# Side-chain recognition in a minibinder for the copper chaperone PCu(A)C

The target is the copper chaperone PCu(A)C from Ferrovum.

Target sequence: MQRSMFWIIVASLMGSASMVQALEMNSPIPAYTLNLEGGGKVTAQSEQGHVTLLHFWASWCVPCLKEMPRLEKLYQKYHAQGLDIVAIDMDSDEDLPMARDMMKHYHFPWVLKSHAEVDEFGRIWRMPLSILVDRKGIVRQNAWAADDDQGLPESVLVAGIEPLLGRSSVPVPQAGVQAVPPPIIQVLHPMARATAPGQEEGVVYLTLVNPGDHEDALEGADSPVSDHVMLHQTMEMEGDMAHMAHMEHEYHLVIPAHGQVTLAPGGHHLMLEDLDHPLVAGQTVPLNLHFQHGADVHVDVPITPLVP

Starting binder: MYYLWRAIRRVFRARRAYRKFKREYLAAKSEEERMAVIEKYEKDLLEMQAARRELLRLLRFFSR

Predicted structure:
Amino acid sequence: MQRSMFWIIVASLMGSASMVQALEMNSPIPAYTLNLEGGGKVTAQSEQGHVTLLHFWASWCVPCLKEMPRLEKLYQKYHAQGLDIVAIDMDSDEDLPMARDMMKHYHFPWVLKSHAEVDEFGRIWRMPLSILVDRKGIVRQNAWAADDDQGLPESVLVAGIEPLLGRSSVPVPQAGVQAVPPPIIQVLHPMARATAPGQEEGVVYLTLVNPGDHEDALEGADSPVSDHVMLHQTMEMEGDMAHMAHMEHEYHLVIPAHGQVTLAPGGHHLMLEDLDHPLVAGQTVPLNLHFQHGADVHVDVPITPLVP
Amino acid sequence: MYYLWRAIRRVFRARRAYRKFKREYLAAKSEEERMAVIEKYEKDLLEMQAARRELLRLLRFFSR
Repeated sequence: MQRSMFWIIVASLMGSASMVQALEMNSPIPAYTLNLEGGGKVTAQSEQGHVTLLHFWASWCVPCLKEMPRLEKLYQKYHAQGLDIVAIDMDSDEDLPMARDMMKHYHFPWVLKSHAEVDEFGRIWRMPLSILVDRKGIVRQNAWAADDDQGLPESVLVAGIEPLLGRSSVPVPQAGVQAVPPPIIQVLHPMARATAPGQEEGVVYLTLVNPGDHEDALEGADSPVSDHVMLHQTMEMEGDMAHMAHMEHEYHLVIPAHGQVTLAPGGHHLMLEDLDHPLVAGQTVPLNLHFQHGADVHVDVPITPLVP
Repeated sequence: MYYLWRAIRRVFRARRAYRKFKREYLAAKSEEERMAVIEKYEKDLLEMQAARRELLRLLRFFSR
């Protein structure tokens, strides 16, 4: 009796079934590799121990774009608790510059479809589409999408994600930690001075630290408390050049790779022009910083007394 | 063919509106403003998607 031929046939059939390309709910996520924009790599293995949301999007996909700020909010809230989000961009090459500009506003990593090895997921047949994977690598949503053109509401996203986060069995090692797309410029020692009575301008000092391998630049800033945030340089200039102050909304202050730039008294500072209200010691000033390559950085700047 | 030429024209019209969307999106200074620009141009973005899909469908038909 040829029992060995029976086992070969059964193993072949089981192997063929395991090669089905469609994602199955409540089954292990198949192998994938995402070579992130800005560096780093994400795989099914590197995501073990993390709740992973894979968001398929394009720069022209309105409901995808409506989901992005909701996903950013969840990323900010839950990333330290083990939520990873990766946006998989489905744009053609013509639209990639726009996708890069859009992704500057978000802190979760992203990948171009040409750098995403997701063949085992099968065909992506709609957009938006998200895949949700639990800490054990099990698919909990295989085609997560809203029924309308508004995208998944934040409440639906939270309801799906938050229960999966509650079962961390061990601290997750940082094995295979993916790089955040474009390195985030760090802000150290932010400080604003309280304003004197009748003063309509505020001054902000801070240090910008570039941990990345590539040069970046501060190209703008805004705050809800000011009509214009300007980069000023406190330098003594001869005569008419002081009156030629060219008020640009955008400046180009270079921050070297692995370097820093300090905005301090006697040098560069940020000027908050036409303040809505006086700056009061003990409160904070919200400030958004815009970089040439890096993501926008929000900082709440503490206000210090006018004089020591 | 008339239908192919019409599909090509449709794509070019949609690209004009998309360029306006890009310009306004890049000029927006807050998340609220960016969302407002996306909503303002929603129909134009959907039209561009539909126009590109129609052209690709016709190109596949005529190439085989």

All structures and binding changes here are computed predictions, not laboratory measurements.

## Step 1. Position 52

When R to K at position 52 is introduced, the predicted complex is about as tight as before. Both side chains form a salt bridge from binder helix 2 to target D95, suggesting that either positive group serves. The starting design remains the reference.

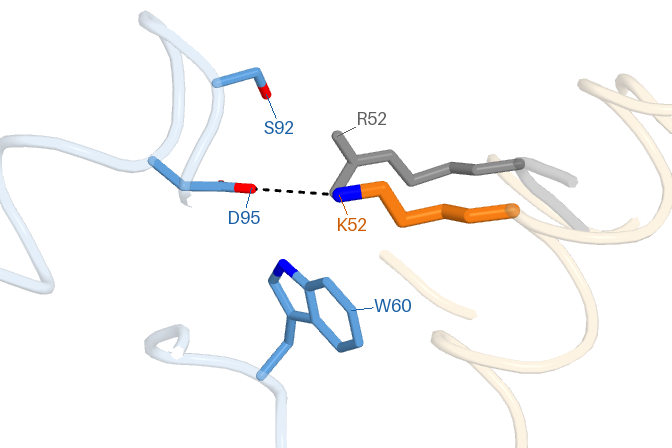
R to K at position 52 near target W60, S92 and D95, with the old side chain gray, the new one orange and target residues blue. Throughout, dashed lines are the polar contacts of just the one model drawn; some don't hold up in repeat predictions, and the text doesn't count them.

## Step 2. Positions 5, 46, 52 and 56

If the binder takes on W to F at position 5, L to H at 46, R to K at 52 and L to E at 56, its engagement will likely be enhanced. On helix 2, H46 packs against target V62 and D149 and hydrogen-bonds to D149, where leucine had no steady contact. Binder K52 keeps the D95 bridge, adding contact with target W60 and a hydrogen bond to S92. Positions 5 and 56 remain without stable contacts. Since K52 alone changed little, H46 is a plausible but unisolated contributor. All four replacements enter the reference.

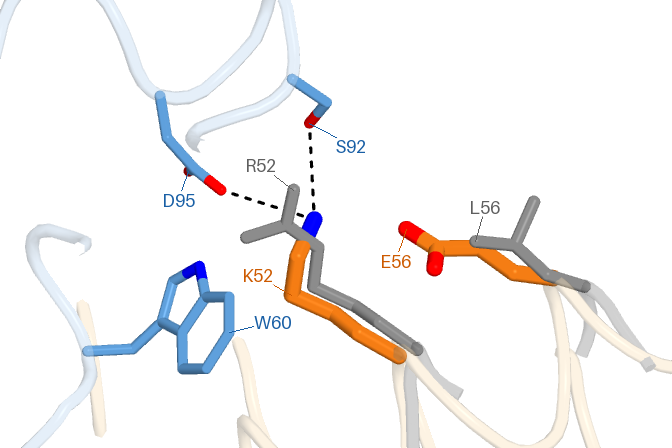
R to K at position 52 and L to E at 56, with target W60, S92 and D95.

## Step 3. Position 49

If Q to G at position 49 is engineered into helix 2, the target is expected to find the binder a tighter partner. Glutamine rested against target W60, which glycine only grazes. The binder shifts, and its Y18 gains contact with target M98 and a hydrogen bond to the S59 backbone. Removing bulk may let the helices settle better. This becomes the reference.

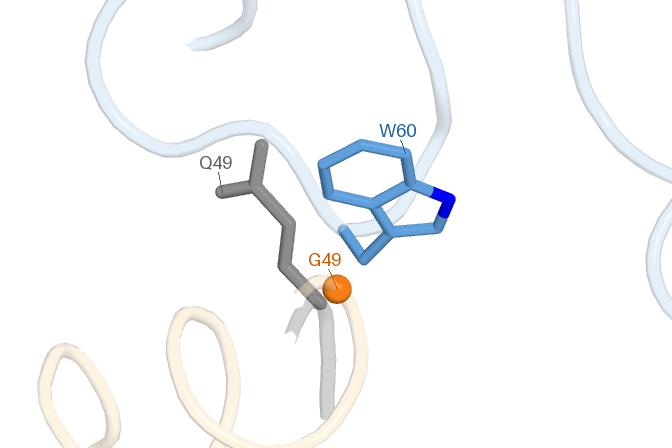
Q to G at position 49, with target W60.

## Step 4. Position 34

When R to V at position 34 is introduced, the modelled complex is much weaker. Arginine on helix 2 lay against target H105, and valine touches both H105 and P69. However, binder E31 loses its hydrogen bond to target Y106 and approaches the like-charged E72. The long arginine may help hold this end in register. The reference stands.

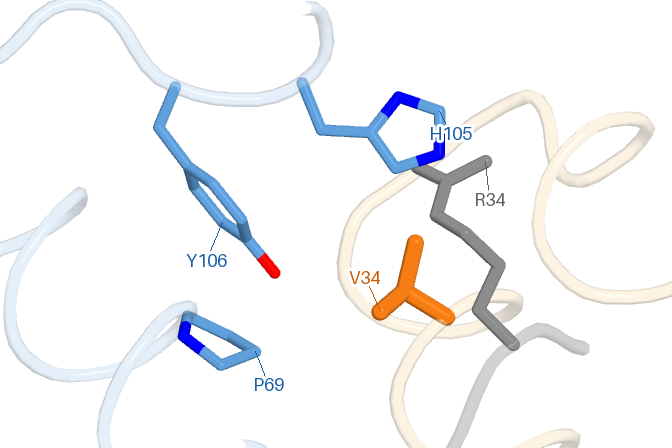
R to V at position 34, with target P69, H105 and Y106.

## Step 5. Positions 45 and 52

If helix 2 takes on L to M at position 45 and K to D at 52, engagement will likely be severely impaired. Methionine preserves leucine's contacts with target W60 and V62. Aspartate loses all of lysine's, including salt bridges to target E94 and D95. Reversing the charge beside these acids is the likelier cause, though it is not tested alone. Neither replacement is kept.

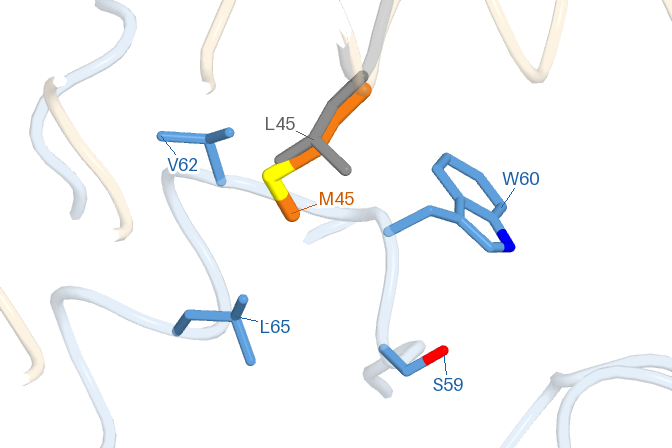
L to M at position 45, with target S59, W60, V62 and L65.

## Step 6. Positions 25, 34, 38 and 46

If Y to M at position 25, R to Y at 34, I to G at 38 and H to Y at 46 are engineered in, the target is predicted to find a far looser partner. No reliable binding arrangement emerges. In the reference, Y25 on helix 1 covers target M98, M102 and H105, while the other three, on helix 2, meet H105, L65, V62 and D149. Blame cannot be apportioned, and the variant is dropped.

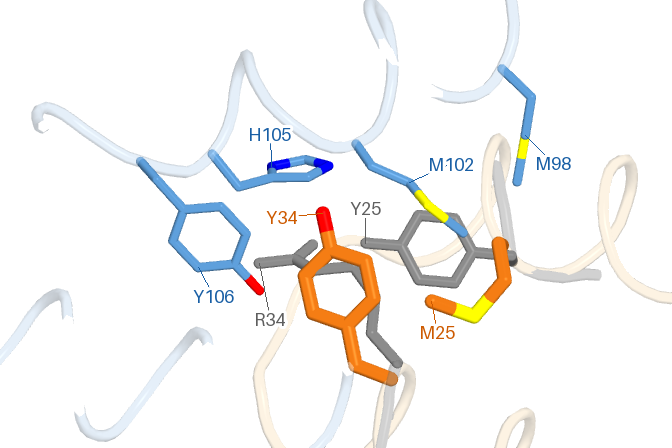
Y to M at position 25 and R to Y at 34, laid onto the earlier pose beside target M98, M102, H105 and Y106.

## Step 7. Position 31

When E to W at position 31 is introduced, the computed complex is markedly weaker. Glutamate on helix 2 touched target P69 and hydrogen-bonded to Y106. Tryptophan contacts P69 and E72 but forfeits that bond, and binder M35 leaves P69. A bulky ring seems a poor substitute for this hydrogen-bond acceptor. The reference keeps E31.

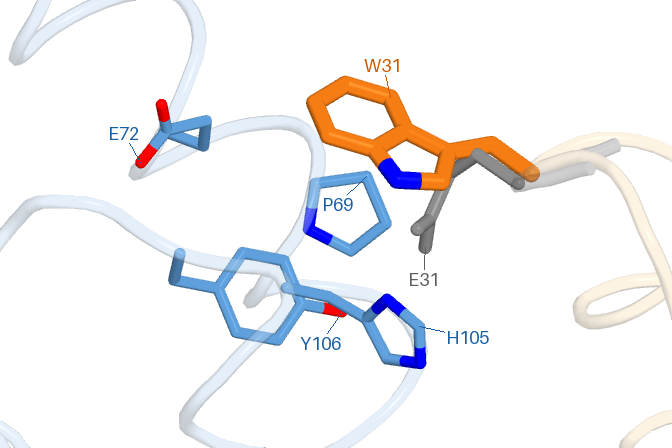
E to W at position 31, with target P69, E72, H105 and Y106.

## Step 8. Position 49

If the binder takes on G to Y at position 49, its engagement will likely be greatly impaired. Tyrosine makes more contacts than glycine, packing against target W60 and M127 and hydrogen-bonding to the M127 backbone. Yet the binder moves, its Y18 loses the contacts gained in step 3, and its K52 loses target E94. Bulk here apparently disturbs the wider fit. Glycine stays.

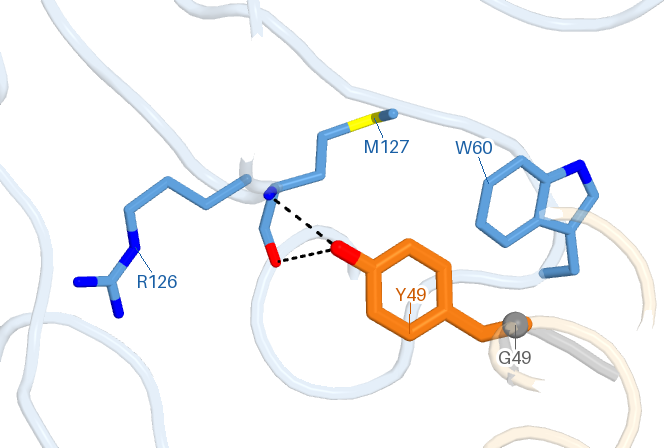
G to Y at position 49, with target W60, R126 and M127.

## Step 9. Positions 25 and 45

If Y to R at position 25 and L to K at 45 are engineered in, the target is expected to find a much looser partner. The model cannot place this variant with confidence. Binder Y25 covered target M98, M102 and H105, and L45 met W60 and V62. Charges probably suit these largely nonpolar patches poorly, though either replacement could be responsible. Both are discarded.

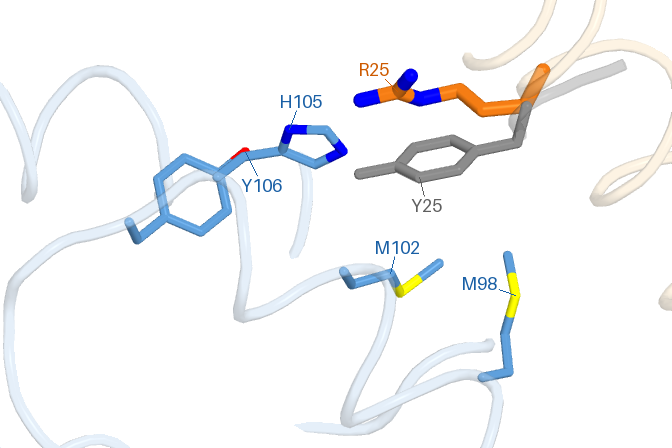
Y to R at position 25, laid onto the earlier pose beside target M98, M102, H105 and Y106.

## Step 10. Positions 15 and 34

When R to N at position 15 and R to T at 34 are introduced, the predicted complex is far weaker. On helix 1, neutral asparagine loses arginine's salt bridges to target E94 and D95. Threonine trades target H105 for P69, and binder Y18 loses its hydrogen bond to target S59. Either replacement could account for the decline, and the reference is unchanged.

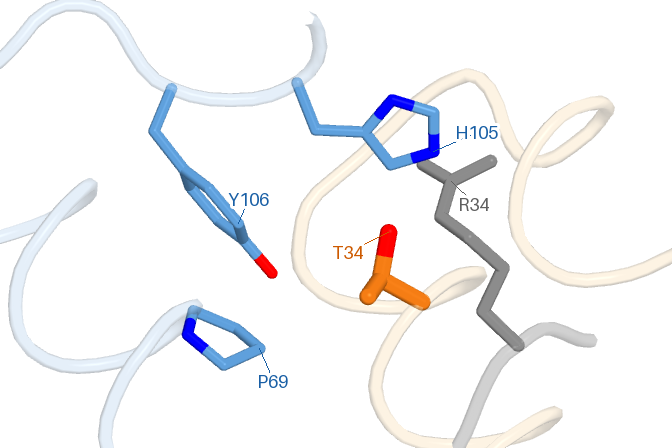
R to T at position 34, with target P69, H105 and Y106.

## Step 11. Positions 26, 42, 49 and 53

If the binder takes on L to A at position 26, E to K at 42, G to A at 49 and R to F at 53, its engagement will likely be preserved. On helix 1, A26 gives up target M98 and D101. On helix 2, K42 keeps target V62 and removes a like charge near D149, without forming a bridge. Binder A49 packs against target W60, while F53 loses arginine's slight contact with it. Gains and losses may cancel. None is carried forward.

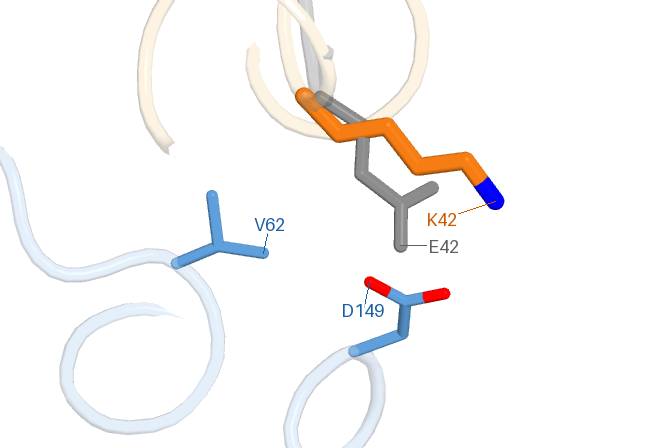
E to K at position 42, with target V62 and D149.

## Step 12. Positions 34, 42, 48 and 52

If R to N at position 34, E to K at 42, M to W at 48 and K to N at 52 are engineered into helix 2, the target is predicted to find a far looser partner. Binder K42 now bridges to target D149, and W48 retains methionine's contact with W60. But binder N34 loses target H105, N52 loses lysine's salt bridges, and E31 and H46 lose their hydrogen bonds. These losses plausibly outweigh the new bridge. The reference holds.

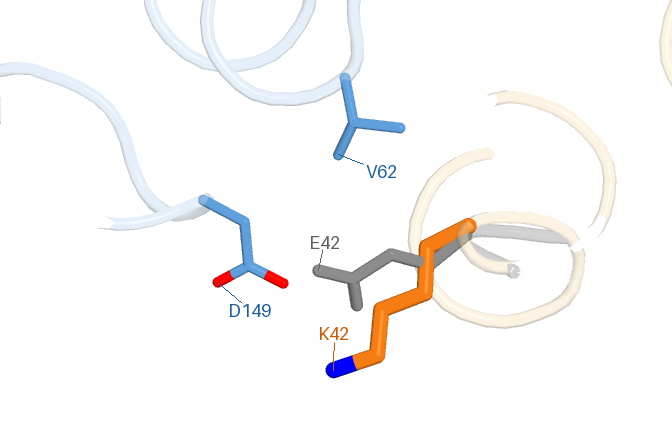
E to K at position 42, with target V62 and D149.

## Step 13. Positions 12 and 42

When F to R at position 12 and E to K at 42 are introduced, the modelled complex is tighter. Position 12, on helix 1, has no steady contact either way. Binder K42 turns likely repulsion from target D149 into a salt bridge, and binder M35 and I38 gain contact with target K66. Charge matching is the probable explanation, although K42 is never tested alone and brought no net gain in steps 11 and 12. Both replacements join the reference.

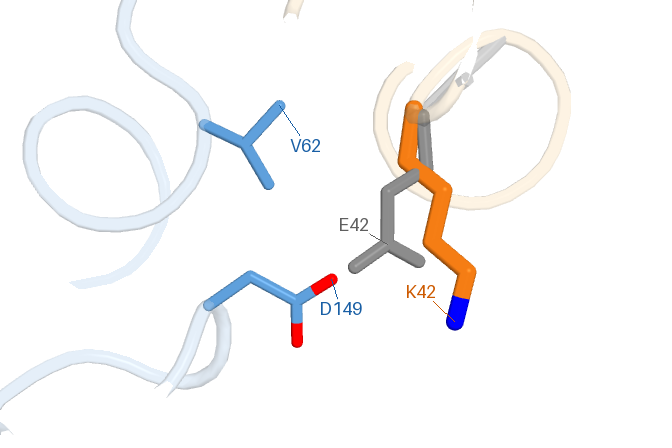
E to K at position 42, with target V62 and D149.

## Step 14. Position 11

If the binder takes on V to L at position 11, its engagement will likely be about the same. Neither side chain on helix 1 makes lasting contact with the target, consistent with the lack of effect. Valine remains.

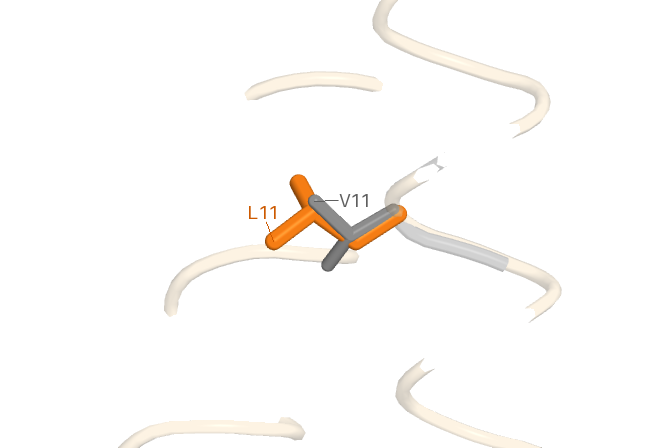
V to L at position 11, with no target residue close enough to be drawn.

## Step 15. Positions 39 and 52

If E to K at position 39 and K to R at 52 are engineered into helix 2, the target is expected to find a looser partner. Binder K39 loses glutamate's salt bridge to target K66. Binder R52 keeps target W60 but loses S92 and D95. Because arginine and lysine were interchangeable in step 1, suspicion falls more on position 39, though the surroundings have since changed. Neither is adopted.

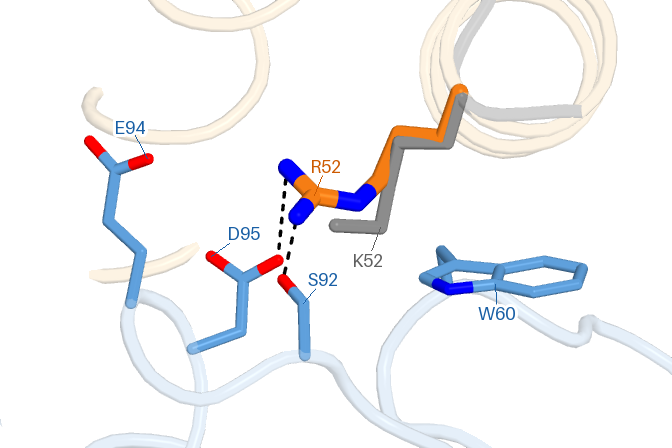
K to R at position 52, with target W60, S92, E94 and D95.

## Step 16. Position 26

When L to K at position 26 is introduced, the predicted complex is essentially no different. Leucine packed against target M98 and D101. Lysine gives up M98 but forms a salt bridge to D101, apparently an even exchange. The reference keeps leucine.

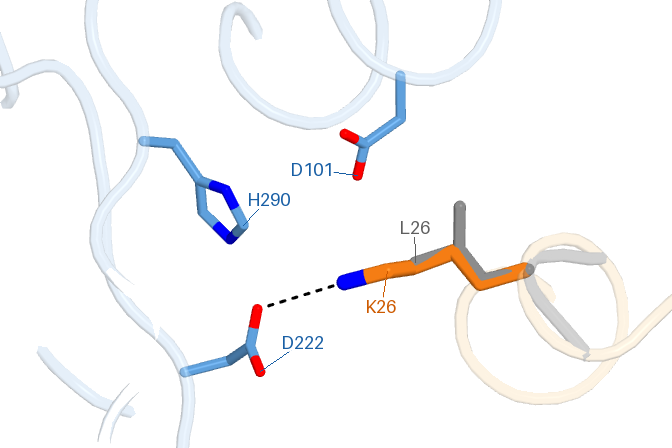
L to K at position 26, with target D101, D222 and H290.

## What the target wants from a binder

The best design is the reference from step 13, which carries the replacements of steps 2, 3 and 13. It has a confidently modelled interface and is predicted to bind far better than the starting design.

Final binder: MYYLFRAIRRVRRARRAYRKFKREYLAAKSEEERMAVIEKYKKDLHEMGAAKRELERLLRFFSR

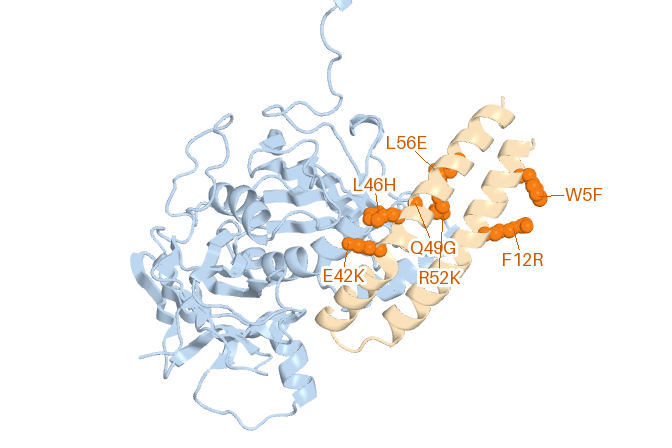
The final complex, with the target pale blue, the binder pale orange and side chains that differ from the start as orange spheres.

The predictions favor charges matched to their local partners: positive side chains at binder positions 15 and 52 for target E94 and D95, lysine at 42 for D149, and glutamate at 39 for K66. Hydrogen bonds run from binder Y18, E31 and H46 to target S59, Y106 and D149, respectively, and binder R34 lies against target H105.

They also favor retaining the nonpolar contacts. Binder F21, Y25 and L26 cover the target's M98 and M102 patch, while binder M35, I38, L45 and M48 line the stretch from target W60 to P69. Position 49 does best as glycine, and position 26 tolerates lysine.

The clearest things to avoid are large rings at binder positions 31 and 49 and valine in place of R34. Combined replacements also argue, less directly, against charges at 25 or 45, a positive residue at 39, and loss of the positive charge at 15 or 52.